The target was a DNA-binding transcriptional regulator of the MerR family from Actinomycetes, and the binder was a minibinder of 92 residues.

Target sequence: MKSTPDHDEAYGIGELAAHYGLATHVLRHWESVGLLHPHRDTAGRRVYGHADRLRIGAILCAKDAGLSLAEIHTLTSAPAGPARRTLLRERRAALTAEIARLQAQLALVECGLNCPHEDLLTCTTFQAIVSDRAANGARPAPGRDGPVA

Starting binder sequence: SIDVDDAMDDLMDLIHKKLGMTIDETEYFHEKLAPVLEMAEAGGDEDEIREQAAEIAREMRVVLERKGYSEEDIEEGLAALQRLLDAMLASR

Folding the sequences together gives this model.
Amino acid sequence: MKSTPDHDEAYGIGELAAHYGLATHVLRHWESVGLLHPHRDTAGRRVYGHADRLRIGAILCAKDAGLSLAEIHTLTSAPAGPARRTLLRERRAALTAEIARLQAQLALVECGLNCPHEDLLTCTTFQAIVSDRAANGARPAPGRDGPVA
Amino acid sequence: SIDVDDAMDDLMDLIHKKLGMTIDETEYFHEKLAPVLEMAEAGGDEDEIREQAAEIAREMRVVLERKGYSEEDIEEGLAALQRLLDAMLASR
């Protein structure tokens, strides 16, 4: 990420896209679907101010949290209410499940690190941790399908 | 000749605003196209660019057929994608 001043300065699309490591067509796409509403100067060029940068930051954070653009549009277009709370509760549940899954994986690695045996498979603590998977197999998929799957 | 940015914007606006694709459907195609644009900008292999564009075209047809659009409307969407492909290959 390049360091730039972020006071009350206005930015053109090229400078702003470069700041976030995005292609300019990403910013135009977000505008097209109603997530951004930059002003236009007298030559018709897009001008982005502080509020636009904050909105871009929010979009990026929400995407990192696994929200779709439609969900982000809902969150930014509607006031607080049941639809927003429902979306966030679903996202929280998904993230909580992912954390639990990663914590189980970490426990396995920690067991391996602490195992005194030369062959990890002879370690009874390790065998106990993996025995459920060995007996039961498949786990539910945690993701969501794309719109064209 | 139309440049790549204009062709991309035209396609995204067409599928979302005229052909009624949802925001998530439009984002899906945008995400599929972004690496193809990057490949073309880097001077990537023409056959690979065409192959990936062809797959995107097949997926776009599926979405439009599922929504019940006429063959004329479907062809309009695919023609916009073809114009983008042509622009990408010309800009290499």

All structures and outcomes below were computed, not measured: each effect on binding was inferred from how a structure prediction model scored the modelled interface.

The first round combined I23Y, E25R and E27Q, all on the binder's second helix. The binder bearing them was predicted to engage the target far less tightly than the working design, which at this point was the starting design. Ile23 had sat against the target's Val33, Leu69, Ala70 and His73; Glu25 had rested on Pro147; and Glu27 had hydrogen-bonded to His29, paired with Lys63 and touched Leu69. None of the three replacements was placed with confidence. The bulkier, polar tyrosine may have suited the nonpolar pocket poorly, but the round could not separate the three effects. The working design stood.

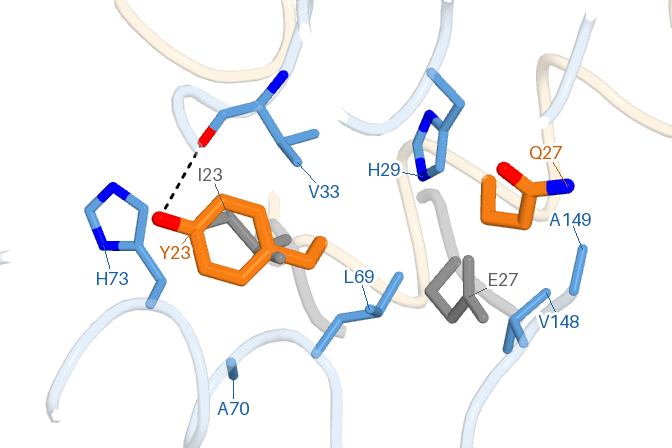
Close-up of I23Y and E27Q, with old side chains in gray, new ones in orange, and the target's His29, Val33, Leu69, Ala70, His73, Val148 and Ala149 in blue. Only one of the repeated predictions is pictured each time, with dashes for its possible hydrogen bonds; the text goes by what most predictions agree on, which may be fewer bonds.

The second round paired D13E on the first helix with L37I on the second. Within the binding region, these mutations were predicted to disfavor binding to the target. Asp13 had hydrogen-bonded to the target's Ser32, and Leu37 had lain against His25; neither Glu13 nor Ile37 kept a steady contact. Both changes were chemically conservative, so the modelled loss probably reflected size and shape more than charge or polarity. The working design was unchanged.

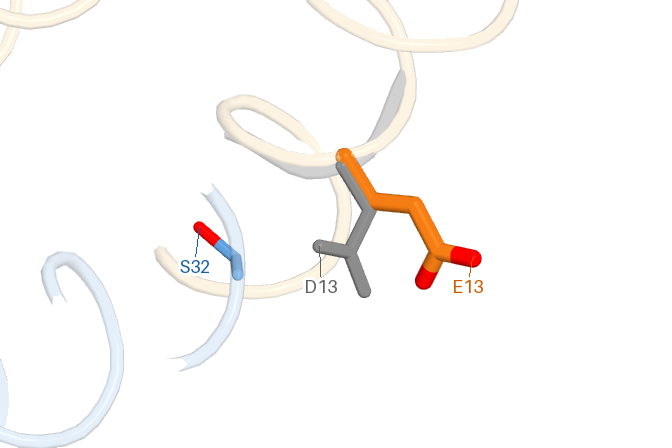
Close-up of D13E, showing the old side chain in gray, the new one in orange and the target's Ser32 in blue.

The next round brought together E25L and H30S on the second helix. With both in place, recognition of the target was predicted to deteriorate severely. His30 had been well engaged: its side chain hydrogen-bonded to both the backbone and the side chain of the target's His25, and it packed against Val26 and His29. Glu25 had rested on Pro147. The model placed neither Leu25 nor Ser30 confidently. Serine is much smaller than histidine and could hardly have covered the same surface, though the share owed to each mutation remained unknown. Neither was carried forward.

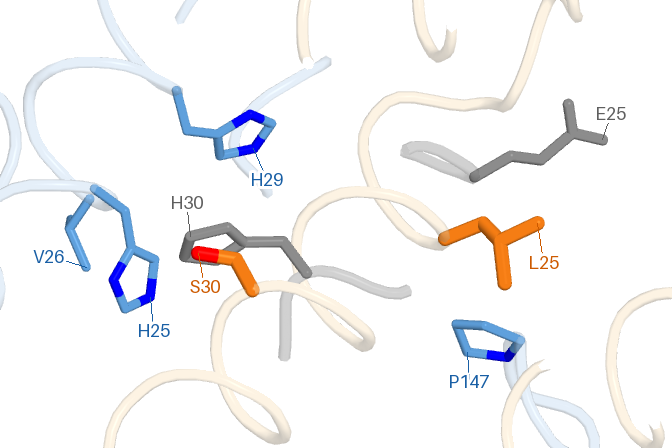
Close-up of H30S and E25L, with old side chains in gray, new ones in orange, and the target's His25, Val26, His29 and Pro147 in blue.

D13K was then tried alone on the first helix. The binder with this mutation was predicted to underperform the working design. Asp13 had held a hydrogen bond to the target's Ser32, whereas Lys13 only grazed that residue. The loss of this polar contact was the likeliest reason, and Asp13 was retained.

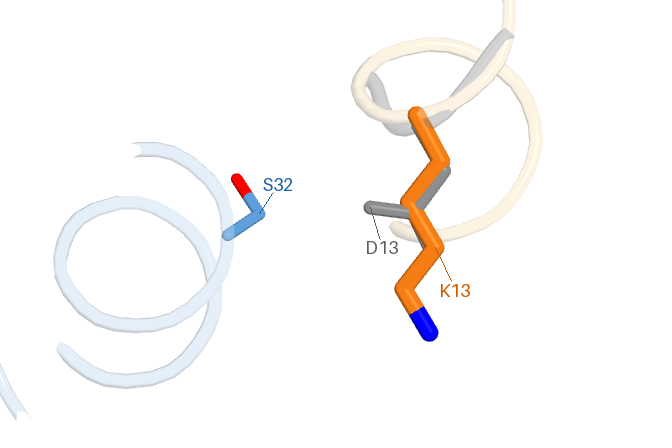
Close-up of D13K, with the old side chain in gray, the new one in orange and the target's Ser32 in blue.

V4P, near the start of the first helix, followed. The binder bearing it was predicted to engage the target less tightly than the working design did. Neither Val4 nor Pro4 made a steady contact with the target, so the contacts did not account for the result. Proline restricts the backbone, and an indirect effect on the helix was possible, but nothing in the modelled interface showed one. Val4 stayed.

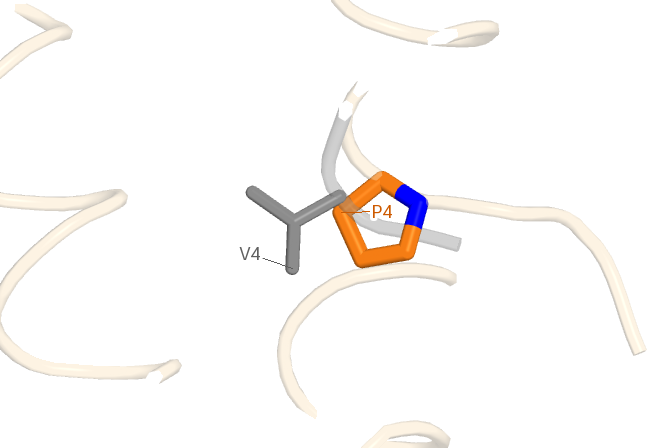
Close-up of V4P, with the old side chain in gray and the new one in orange; no target residue lies close enough to be drawn.

The sixth round joined E27G on the second helix to R66A on the third. Within the binding region, the pair was predicted to disfavor binding to the target. Glu27 lost its hydrogen bond to the target's His29, its salt bridge with Lys63 and its packing on Leu69, leaving Gly27 with a marginal contact to His29. Arg66 had made only slight contact with Pro147 and Val148, and Ala66 made none. Binder Asp24 gained a hydrogen bond to the backbone of Leu69, while Glu25 came away from Pro147. Glycine has no side chain with which to replace what glutamate had supplied, which probably contributed. The working design remained as it was.

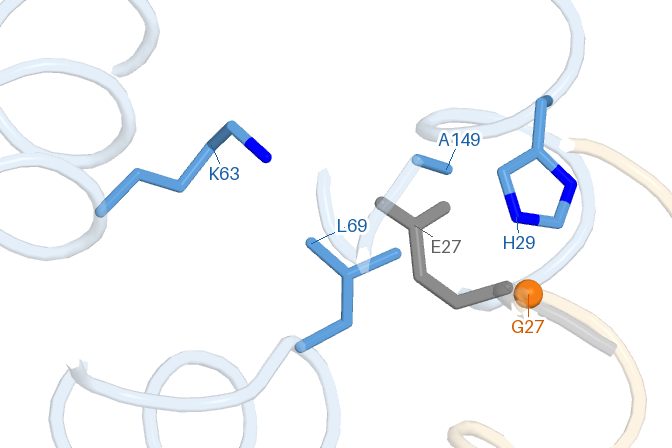
Close-up of E27G, with the old side chain in gray, the new one in orange and the target's His29, Lys63, Leu69 and Ala149 in blue.

The following round combined D9E on the first helix with E31Q and L37W on the second. With these mutations made, recognition of the target was predicted to improve. Asp9 had packed on the target's Arg28 and formed a salt bridge with it; Glu9 kept both interactions and added a salt bridge with Arg46. Trp37 still packed on His25, as Leu37 had, and Gln31 lost only a faint contact with Lys63. Nearby, binder Asp5 gained a hydrogen bond to Thr24 and packing on His25, and Asp6 gained a salt bridge with Arg28. The longer acidic side chain at position 9 offered a plausible reason, but the round did not isolate it. All three mutations entered the working design.

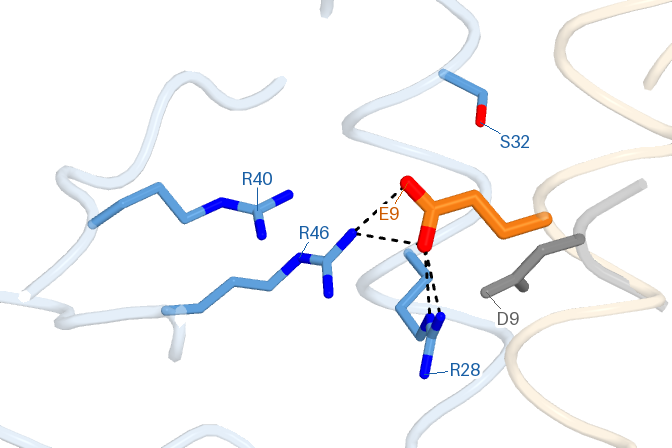
Close-up of D9E, with the old side chain in gray, the new one in orange and the target's Arg28, Ser32, Arg40 and Arg46 in blue.

Next came E9I and H16N, both on the first helix. The binder with this pair was predicted to underperform the working design. Ile9 packed on the target's His25, Arg28 and His29 but gave up Glu9's salt bridges with Arg28 and Arg46. His16 had packed on Val33, which Asn16 scarcely reached. Binder Lys17 gained a hydrogen bond to the backbone of Ser32, yet His30 lost its own to the backbone of His25. An uncharged side chain facing two arginines was a likely weakness, though H16N may have contributed. Glu9 and His16 were kept.

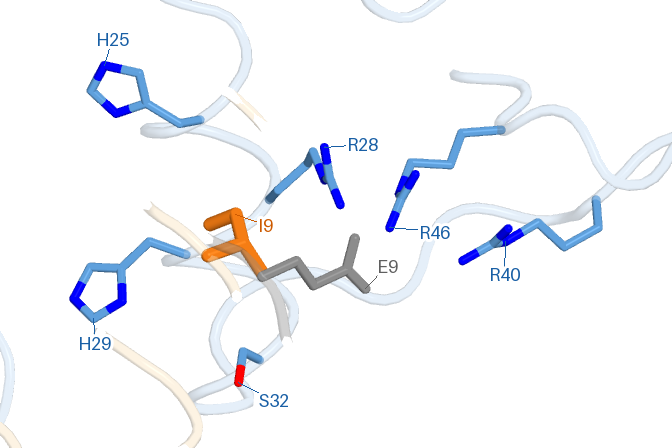
Close-up of E9I, with the old side chain in gray, the new one in orange and the target's His25, Arg28, His29, Ser32, Arg40 and Arg46 in blue.

D5L on the first helix was tested with A34Y on the second. The binder bearing both was predicted to engage the target less tightly than the working design did. Asp5 had hydrogen-bonded to the target's Thr24 and to the backbone of His25 while packing on His25 and Arg28; Leu5 retained only the packing. Tyr34 packed on His25, which Ala34 had barely met. Leucine cannot form side-chain hydrogen bonds, and the added tyrosine contact evidently did not compensate in the model. The working design was left unaltered.

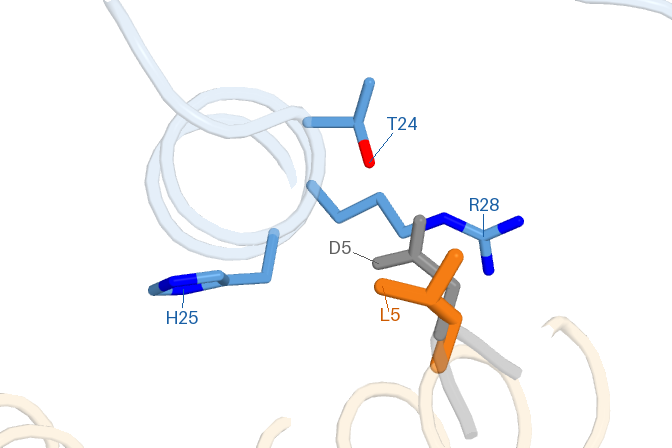
Close-up of D5L, with the old side chain in gray, the new one in orange and the target's Thr24, His25 and Arg28 in blue.

D6N, also on the first helix, was examined alone. Within the binding region, it was predicted to disfavor binding to the target strongly. Asp6 had formed a salt bridge with the target's Arg28; Asn6 replaced it with a hydrogen bond, and the neighboring Asp5 no longer packed on His25. Because the two side chains are nearly the same size, the loss of negative charge was the probable cause. Asp6 was retained.

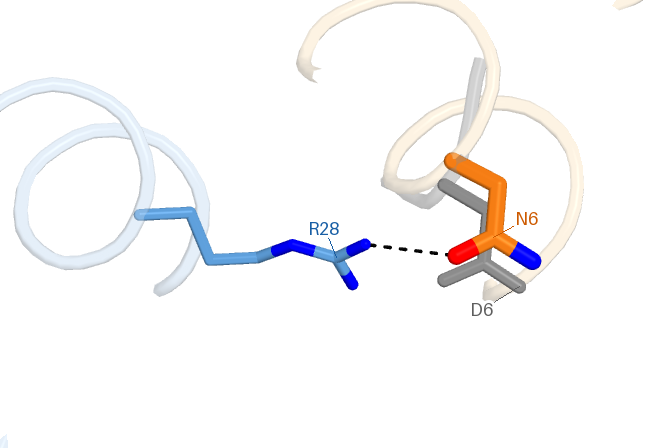
Close-up of D6N, with the old side chain in gray, the new one in orange and the target's Arg28 in blue.

Position 13 was then revisited, with D13K and K17R introduced together on the first helix. With both made, recognition of the target was predicted to improve. Lys13 exchanged Asp13's hydrogen bond to the target's Ser32 for packing on it, despite lying near the like-charged Arg40. Arg17 kept Lys17's packing on Ser32 and added hydrogen bonds to the backbone of Glu31 and Ser32. Binder Glu27 lost its salt bridge with Lys63. The new hydrogen bonds of Arg17 may explain the gain, since D13K alone had been predicted to weaken the earlier design, but K17R was not tested separately. Both mutations were carried forward.

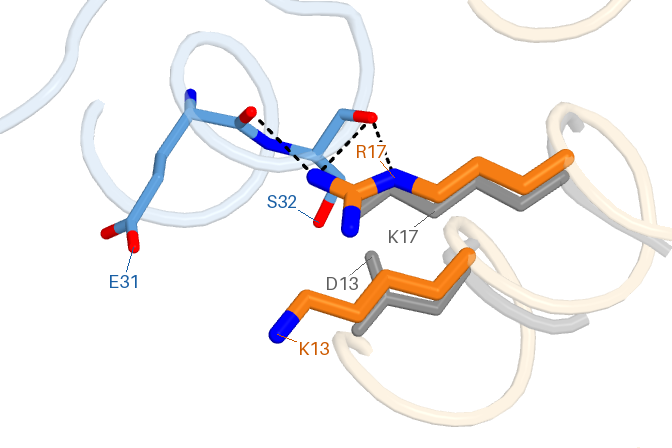
Close-up of K17R and D13K, with old side chains in gray, new ones in orange and the target's Glu31 and Ser32 in blue.

The next round combined D5E on the first helix with I23V and E27N on the second. The binder with these mutations was predicted to underperform the working design. Glu5 kept the hydrogen bond to the target's Thr24 and formed a salt bridge with Arg28, but lost the hydrogen bond to the backbone of His25 and the packing on that residue. Val23 preserved all of Ile23's contacts, and Asn27 preserved those of Glu27 with His29 and Leu69. Valine's smaller side chain and asparagine's lack of charge could also have mattered, so no single cause could be assigned. The three original residues stayed.

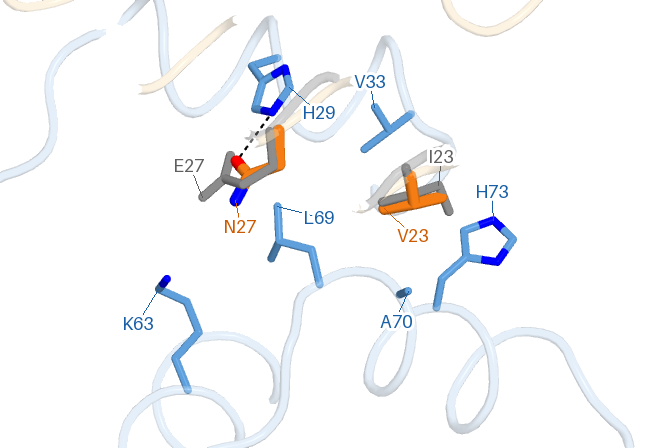
Close-up of I23V and E27N, with old side chains in gray, new ones in orange and the target's His29, Val33, Lys63, Leu69, Ala70 and His73 in blue.

E9D was next made alone, restoring the starting residue at position 9. The binder bearing it was predicted to engage the target far less tightly than the working design did. Asp9 still packed on the target's Arg28 and paired with it, but the salt bridge with Arg46 disappeared. Asp5 also lost its packing on His25, and Arg17 its hydrogen bond to the backbone of Glu31. Aspartate's shorter side chain probably could not serve both arginines. This supported a real contribution from Glu9 in the model, and it was kept.

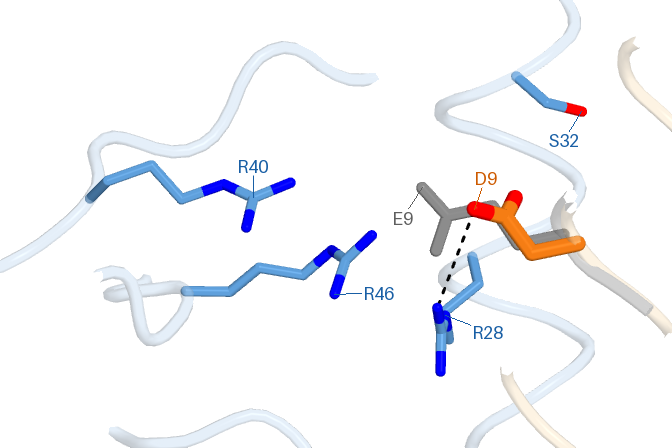
Close-up of E9D, with the old side chain in gray, the new one in orange and the target's Arg28, Ser32, Arg40 and Arg46 in blue.

E9D was also paired with R17K. Within the binding region, the two were predicted to disfavor binding to the target strongly. Asp9 again lost the salt bridge with the target's Arg46, while Lys17 merely brushed Ser32, without Arg17's hydrogen bonds to the backbone of Glu31 and Ser32. As E9D alone had already been predicted to cause a large loss, the added effect of R17K could not be determined. The working design was not changed.

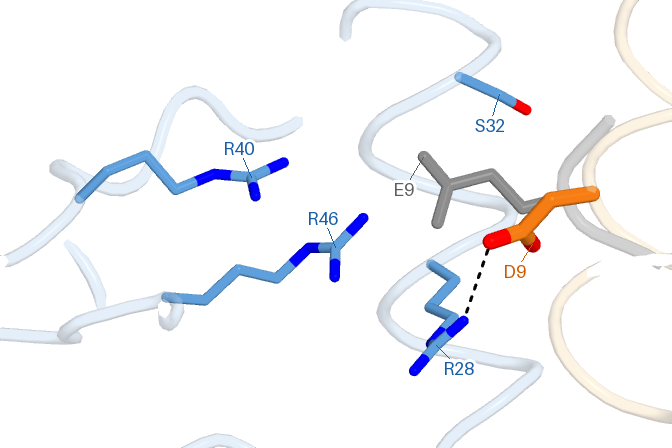
Close-up of E9D from the pair with R17K, with the old side chain in gray, the new one in orange and the target's Arg28, Ser32, Arg40 and Arg46 in blue.

The following round joined K13I on the first helix to Y28N on the second. With both made, recognition of the target was predicted to continue essentially unaltered. Ile13 still packed on the target's Ser32 and removed the like charge near Arg40. Tyr28 had packed on Pro147 and Val148, whereas Asn28 made no steady contact; Arg17 also lost its hydrogen bond to the backbone of Glu31. Either these changes mattered little or they offset one another. The working design kept Lys13 and Tyr28.

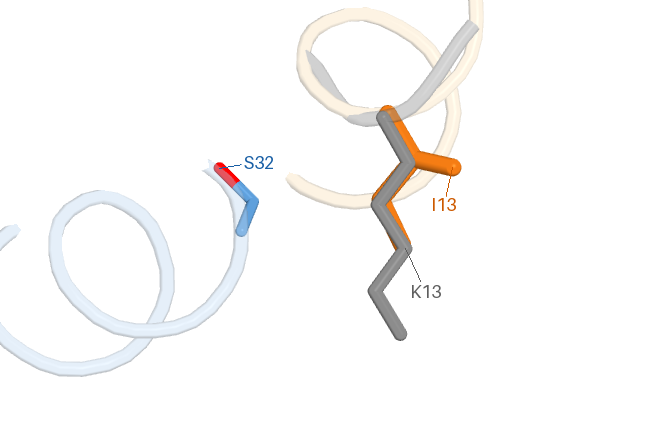
Close-up of K13I, with the old side chain in gray, the new one in orange and the target's Ser32 in blue.

R17K, T26S and R66E, one on each helix, were then combined. The binder with all three was predicted to underperform the working design by a wide margin. Lys17 lost Arg17's contacts with the target's Glu31 and Ser32, Ser26 only skimmed His29 and Val33, and Glu66 lost Arg66's hydrogen bond to the backbone of Ala149. Elsewhere, Glu9 lost its salt bridge with Arg28, although binder Glu38 gained a hydrogen bond to His25. Serine lacks threonine's methyl group, which may have weakened the packing at position 26, but the losses were too widespread to apportion. None of the mutations was adopted.

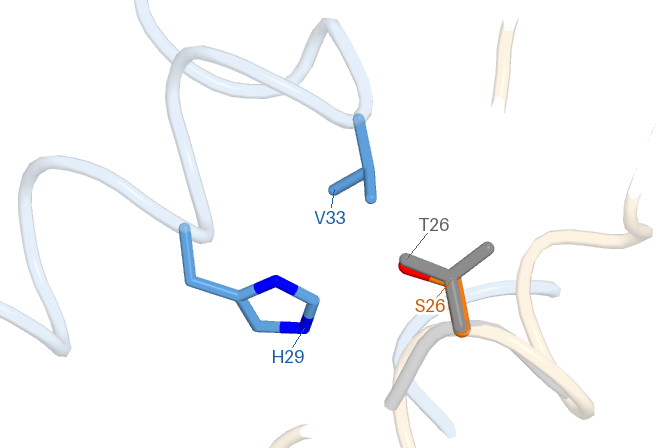
Close-up of T26S, with the old side chain in gray, the new one in orange and the target's His29 and Val33 in blue.

E27D, on the second helix, was tried alone. The binder bearing it was predicted to engage the target more tightly than the working design did. Asp27 kept the hydrogen bond to the target's His29 and the packing on Leu69, exactly the contacts listed for Glu27. These contacts therefore did not explain the gain; a better fit of the shorter acidic side chain was possible but not demonstrated. Asp27 joined the working design.

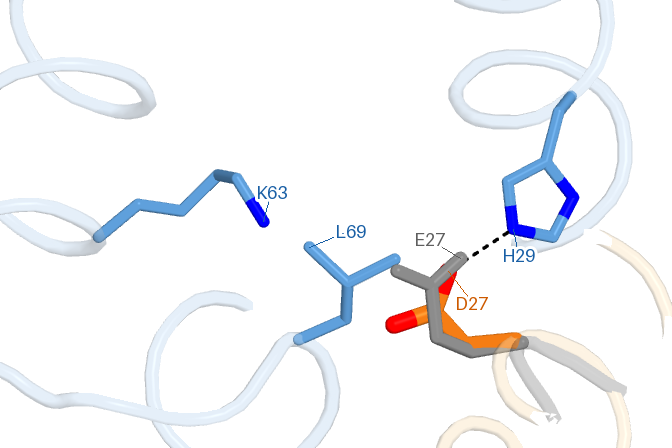
Close-up of E27D, with the old side chain in gray, the new one in orange and the target's His29, Lys63 and Leu69 in blue.

A40S on the second helix was paired with I49L on the third. Together, these mutations were predicted to have a neutral influence on binding to the target. Neither position made a steady contact before or after the change, which was consistent with the outcome. The working design was retained.

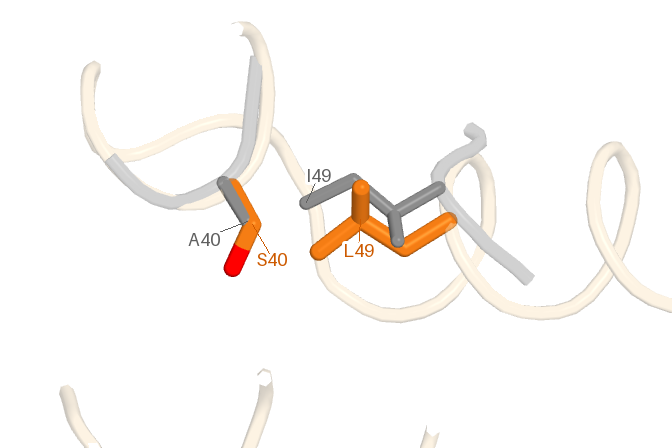
Close-up of A40S and I49L, with old side chains in gray and new ones in orange; no target residue lies close enough to be drawn.

The best design overall was thus the one reached with E27D. It carried D9E, D13K, K17R, E27D, E31Q and L37W relative to the start, and was predicted to bind far better than the starting design.

Final binder sequence: SIDVDDAMEDLMKLIHRKLGMTIDETDYFHQKLAPVWEMAEAGGDEDEIREQAAEIAREMRVVLERKGYSEEDIEEGLAALQRLLDAMLASR

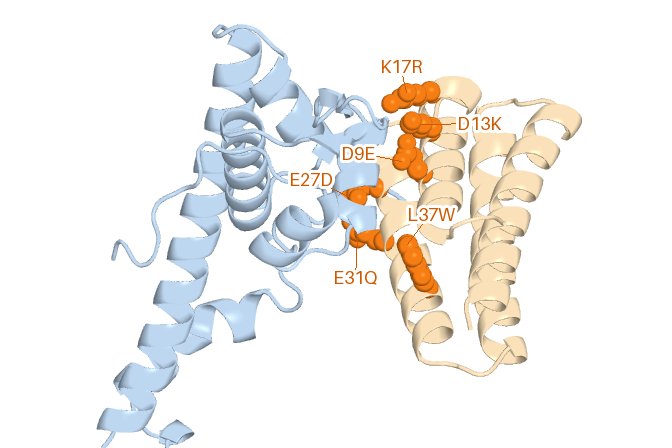
The whole final complex, with the target in pale blue, the binder in pale orange and the side chains that differ from the start shown as orange spheres.

Taken together, the predictions favored a binder whose first helix presented acidic side chains to the target's Arg28 and Arg46. Glutamate was favored at position 9, where aspartate lost the link to Arg46, and aspartate at position 6, where even asparagine was costly. Aspartate also appeared best at position 5, although its alternatives were tested only alongside other mutations. Arginine at position 17 suited the backbone around Glu31 and Ser32, with the same reservation. Position 13 was more permissive, and its preference seemed to depend on its surroundings: lysine was unfavorable in the starting design but acceptable beside Arg17.

On the second helix, the predictions favored a nonpolar side chain of isoleucine's size at position 23, against Val33, Leu69, Ala70 and His73; a small acidic one at position 27, near His29; and histidine at position 30, against His25, Val26 and His29. Tryptophan at position 37 was compatible with packing on His25, though its own contribution was never isolated. Asp24, never varied, hydrogen-bonded to Ser68 and to the backbone of Leu69 and Ala70 in the final model, and was a sensible residue to preserve. The contacts of Tyr28 with the Pro147 and Val148 loop seemed less essential.

What the predictions advised against was removing negative charge opposite the arginines, shortening Glu9, or trimming the side chains that covered the histidines. They also cautioned against judging a mutation by its contact list alone, since V4P and E27D both shifted the predicted outcome without changing the listed contacts at their own positions.